The target was the MJ1316 RNA cyclic group end recognition domain-containing protein of a Thermoprotei archaeon, possibly a single domain of it.

Target sequence: MTCVFYKYVVFRLRDFFNKVIWDPRERPEDYVVIFLSRGAPDDREIVSLKNLIKVYHRGFEIRTESGVKYIPFHRIIRIVNIREGKIIFSSPRLDKRDDEARKG

Starting nanobody, numbered sequentially rather than by an antibody scheme: QVQLQESGGGLVQPGGSLRLSCAASGSIRDALMNGWYRQPPGKQREWVATITRSGTTDYADSVKGRFAISRDNAKNTVYLQMNDLKPEDTAVYYCNALFDTEISWGQGTQVTVSS

Binding was never measured, and all structures and effects described here are computed predictions.

The first step, T56→I/I103→L, left predicted binding essentially unchanged. In CDR2, position 56 lost its contact with target E65, while in CDR3 the new leucine lay against target I87 instead of I82 and G85. The pose shifted, apparently trading one set of contacts for a comparable one, and the starting design remained the reference.

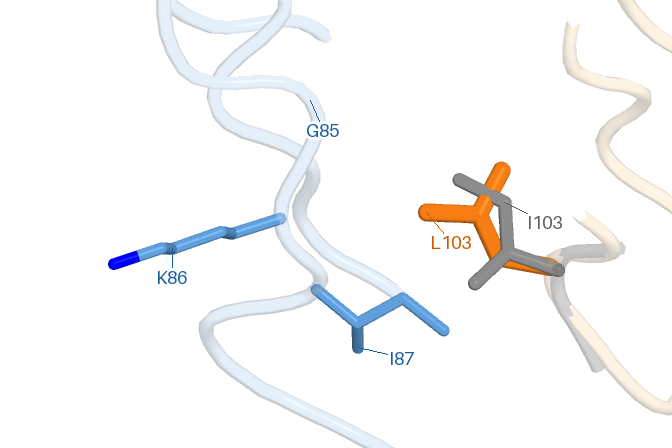
I103→L beside target G85, K86 and I87, with the old binder overlaid on the new pose, the old side chain gray, the new one orange and target residues blue. Here and below, any dashes link polar atoms that lie close in one sampled model; only those that persist from model to model count as bonds in the text.

With N96→R/L98→D in CDR3, computed binding fell sharply. Binder N96 had only grazed target I82, and L98 had rested on target V80. The variant could not be placed with confidence, but bringing two charges to a hydrophobic surface was a plausible cause.

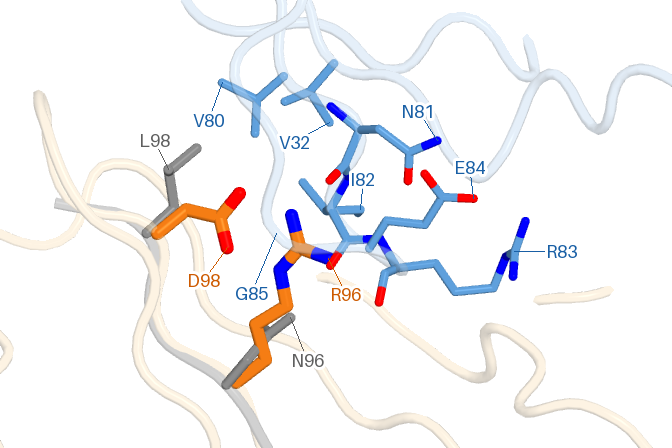
L98→D/N96→R, overlaid on the earlier pose, near target V32, V80 and I82.

M33→K/D100→W/T101→E ranked worse and also lacked a reliable pose. In the reference, M33 of CDR1 covered target V32 and I46, D100 made a backbone hydrogen bond with target R78, and T101 brushed target R97. A lysine would probably suit the first, nonpolar site poorly, although the three effects could not be separated.

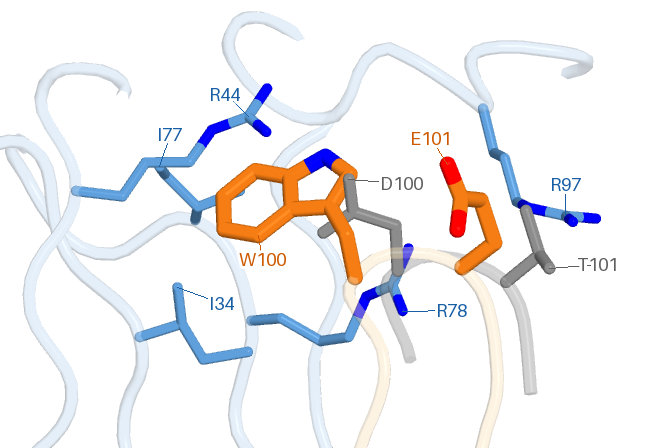
D100→W/T101→E with target R44, R78 and R97.

The single replacement M33→I improved predicted binding and gave a new reference. Isoleucine kept the contacts with target V32 and I46 and added I82. The pose shifted so that framework W47 left target E29 and K50 for I82, while framework Y37 hydrogen-bonded to the I82 backbone and met target G85. The shorter, branched side chain may have seated the binder better on this hydrophobic patch, though similar framework contacts had brought no net gain in the first step.

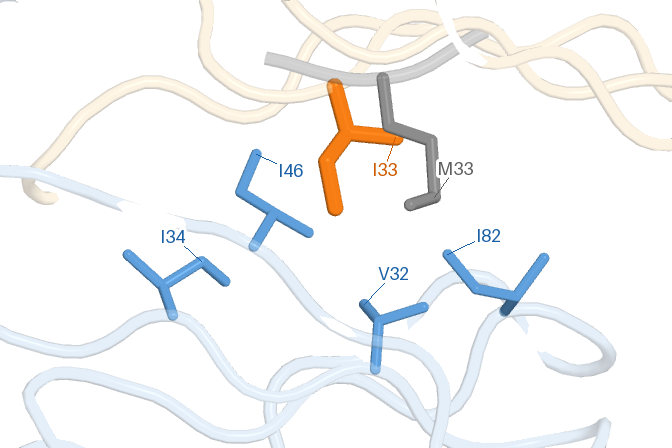
M33→I among target V32, I34, I46 and I82.

T50→S/D100→E was inferior by the score, and its pose was uncertain. Binder T50, in CDR2, had touched target I82, and D100 had by now formed salt bridges with target R44 and K96. Either the loss of the threonine methyl group or the lengthening of the acid could have disturbed the fit.

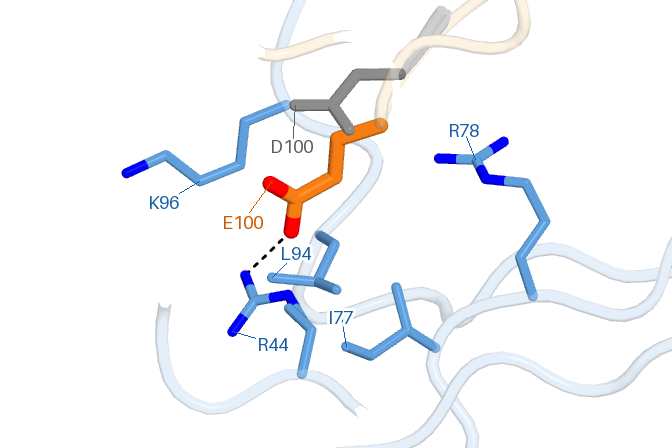
D100→E with target R44, R78 and K96.

Computed binding went down with L98→M alone. Leucine had reached both V80 and I87 of the target, whereas methionine kept only V80. Binder I33 also lost target I82, and binder D58 its salt bridge with target K50. Hydrophobicity was evidently insufficient here, and the branched shape of leucine probably mattered.

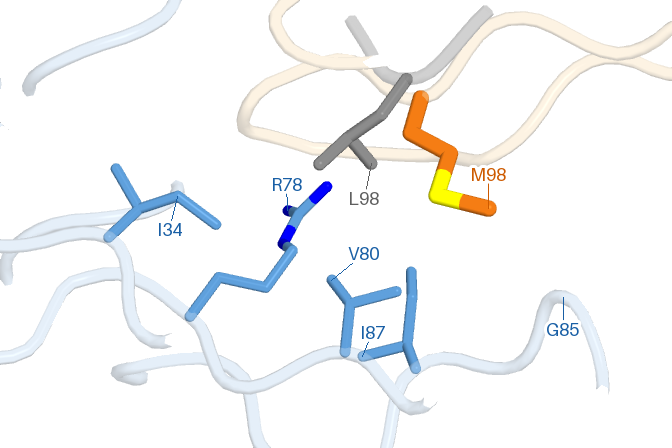
L98→M near target V80 and I87.

L32→I/L98→I/D100→K ranked far worse, leaving no dependable structure to inspect. Binder L32, in CDR1, had lain against target I34 and R44, and binder L98 against V80 and I87. Both replacements moved a branch point at a packed site, while the lysine reversed a charge previously paired with target R44 and K96. Any of these could have contributed.

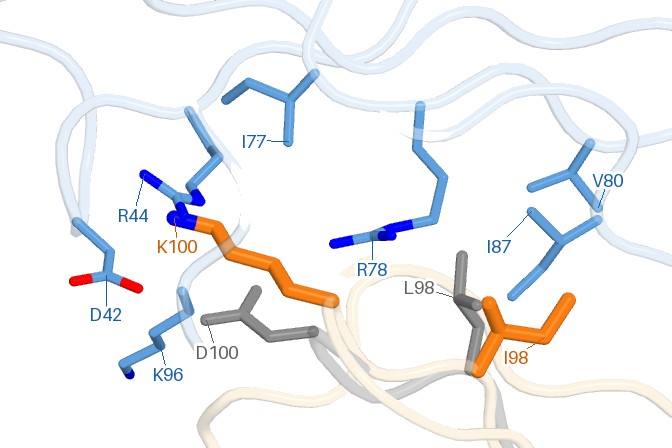
D100→K/L98→I, overlaid on the earlier pose, near target R44, V80, I87 and K96.

For R53→P/L98→S/F99→E, predicted binding was greatly reduced. The variant, whose placement was unresolved, gave up the arginine in CDR2 that had paired with target D42 and the leucine that had covered target V80 and I87. Binder F99 had been only marginally in contact with target R78, so the first two losses seemed the likelier explanation.

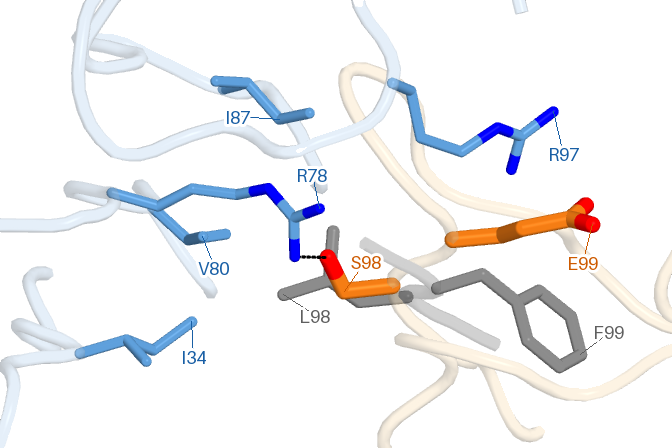
L98→S/F99→E with target R78, V80 and I87.

D58→N/T101→D was superior by the score and became the reference. Position 58, in CDR2, lost its salt bridge with target K50, and position 101 exchanged packing on target R97 for glancing contacts with R78, I87 and R97. Elsewhere, binder R53 gained target P41, and target V80 passed from binder L98 to I33, which let go of I82. These contacts did not clearly explain the gain, but the K50 salt bridge appeared dispensable.

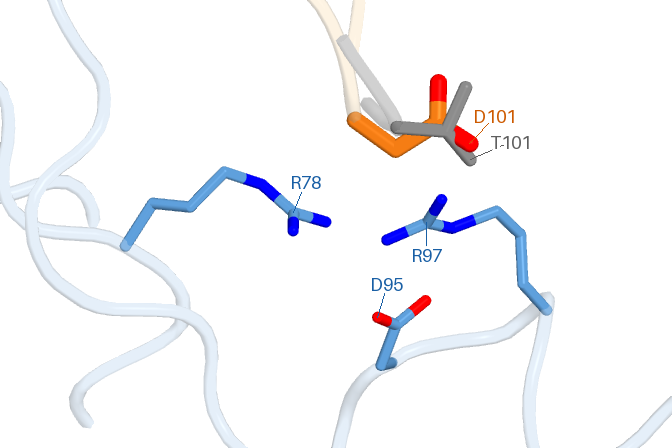
T101→D near target R78, D95 and R97.

The CDR1 pair L32→F/I33→M lowered computed binding. Phenylalanine met the same target residues as leucine, I34, R44 and I46, while methionine traded V80 for I46. The pose moved back toward the original, with binder W47 returning to target E29 and K50 and Y37 losing its hydrogen bond. This reversal was consistent with the earlier advantage of isoleucine at 33, though phenylalanine may have shared in the cost.

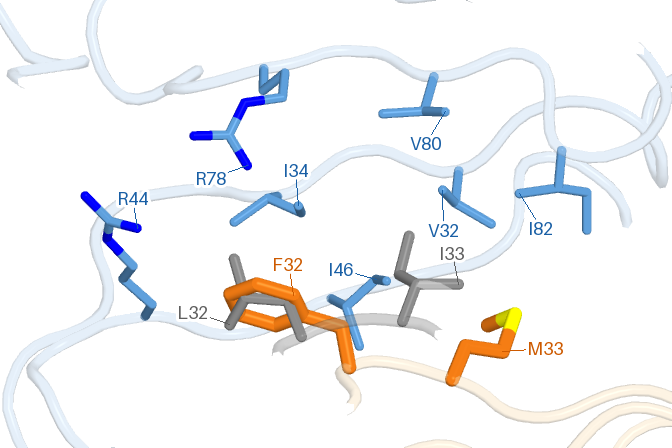
L32→F/I33→M against target V32, I34, I46 and V80.

T57→I/F99→H/I103→L ranked far better, and all three replacements were carried forward. Neither binder position 57 nor 99 touched the target consistently, before or after, and L103 retained target K86 and I87 without G85. Binder I33 gained target I46 and I82, and binder L98 gained I34, although the salt bridges of R53 with target D42 and of D100 with target R44 were lost. Better hydrophobic packing through a change in loop shape was possible, but no one replacement could be credited.

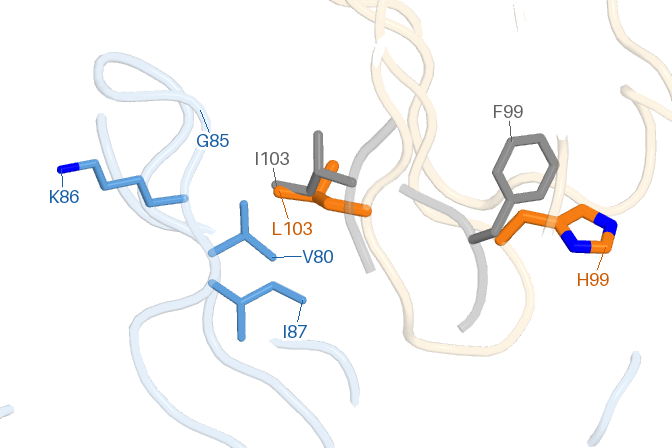
I103→L/F99→H with target G85, K86 and I87.

Computed binding went up with T56→S/D101→K, which became the reference. Position 56 stayed clear of the target. Binder D101 had formed a salt bridge with target R44 and contacted I77 and R78; the lysine kept R78 and reached the target's C-terminal helix, lying along D95 and pairing with D99. Access to this acidic stretch may have outweighed the nearby positive charge of target R102. The packing gained in the previous step was lost, while binder L32 and T52 took up target I46 and I33 regained V32.

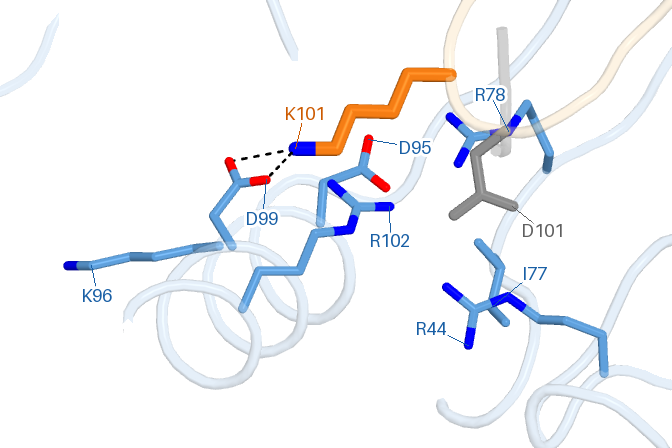
D101→K with target R44, R78, D95, D99 and R102.

R29→K/D100→G/L103→S was far inferior by the score. Binder R29, in CDR1, had contacted target D42, D100 had paired with target R102, and L103 had covered target K86 and I87. No trustworthy pose emerged, but the loss of both a charge partner and a hydrophobic side chain could have loosened CDR3.

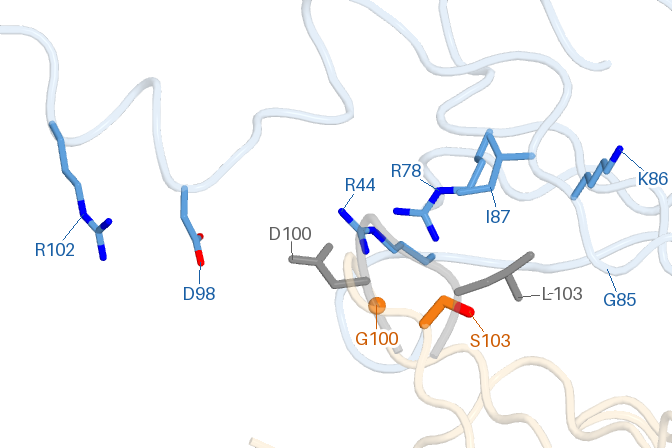
D100→G/L103→S with target R78, K86, I87 and R102.

A large drop in predicted binding followed R29→E/L32→W. The glutamate made no lasting contact, although it removed a positive charge from near target R44 and R102. Tryptophan added target E45 to the partners of leucine, but binder R53 lost its packing on target P41 and its hydrogen bonds to the P41 and R44 backbone. The bulky ring or the reversed charge may have displaced this target loop.

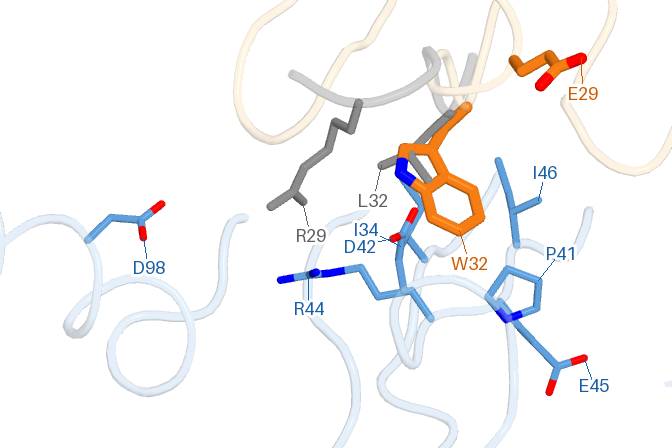
L32→W/R29→E near target P41, D42, R44 and E45.

L32→F/D100→E likewise ranked far worse. Phenylalanine again matched the contacts of leucine, and glutamate kept the backbone hydrogen bond with target R78 while switching its salt bridge from target R102 to R44. Binder R53 no longer rested on target P41. Such modest changes did not account for the size of the loss.

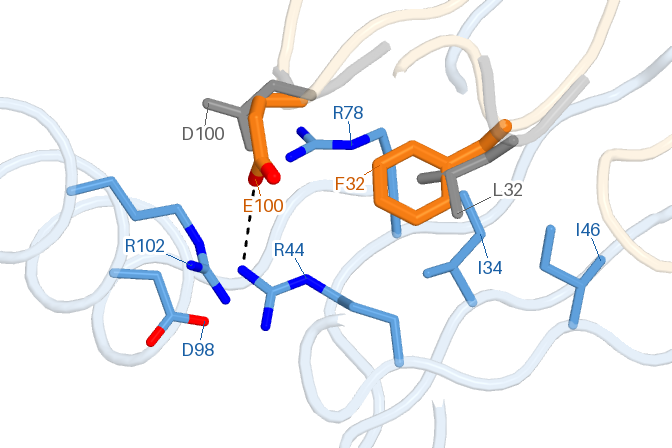
D100→E/L32→F with target I34, R44, R78 and R102.

With D100→K/K101→Q, predicted binding was strongly reduced. K100 left target R102 and paired with target D42, but lay against the like-charged R44. The neutral Q101 lost the salt bridge with target D99 and only skimmed the helix. Binder L103 also came away from target K86 and I87, and R53 from P41, suggesting that the disturbance spread beyond the replaced residues.

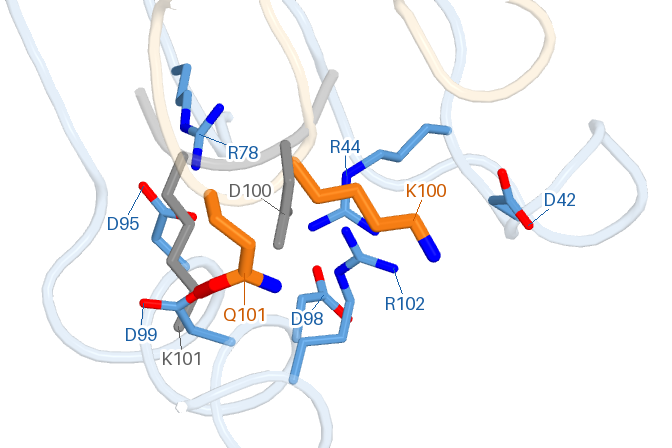
K101→Q/D100→K with target D42, R44, D99 and R102.

The best design overall was the reference established by T56→S/D101→K. It carried M33→I/T56→S/T57→I/D58→N/F99→H/T101→K/I103→L, ranked far better than the start, and had a confidently predicted interface.

Final sequence: QVQLQESGGGLVQPGGSLRLSCAASGSIRDALINGWYRQPPGKQREWVATITRSGSINYADSVKGRFAISRDNAKNTVYLQMNDLKPEDTAVYYCNALHDKELSWGQGTQVTVSS

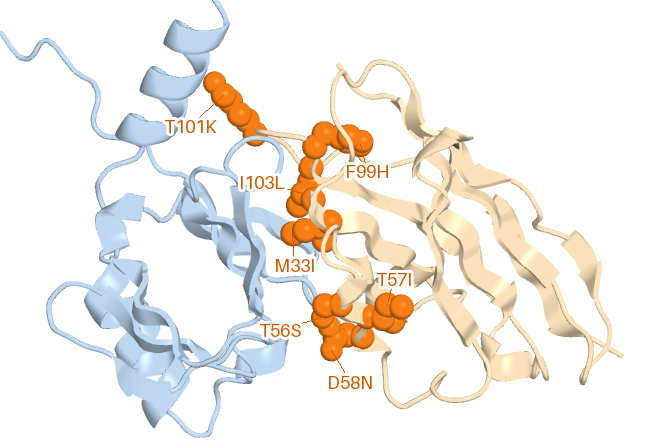
The final complex, with the target pale blue, the binder pale orange and side chains differing from the start as orange spheres.

The predictions favored a binder that covered the target's hydrophobic strands with branched aliphatic side chains: leucine at 32 against target I34 and I46, isoleucine at 33 against V32 and V80, and leucine or isoleucine at 103 against I87. Leucine was also preferred at 98, although its partner shifted to target R78. Binder Y37, W47 and T50 surrounded target I82, with Y37 hydrogen-bonding to its backbone. Around this core, the favored arrangement placed an arginine at 53 on the target's P41–R44 segment, an aspartate at 100 by target R78 and R102, and a lysine at 101 toward target D95 and D99.

Only the preferences for isoleucine over methionine at 33 and leucine over methionine at 98 rested on single replacements. On the weaker evidence of combined changes, the predictions argued against aromatic rings at 32, charged or polar residues at 33, 98 and 103, the loss of either arginine at 29 or 53, and every tested substitute for aspartate at 100, including glutamate.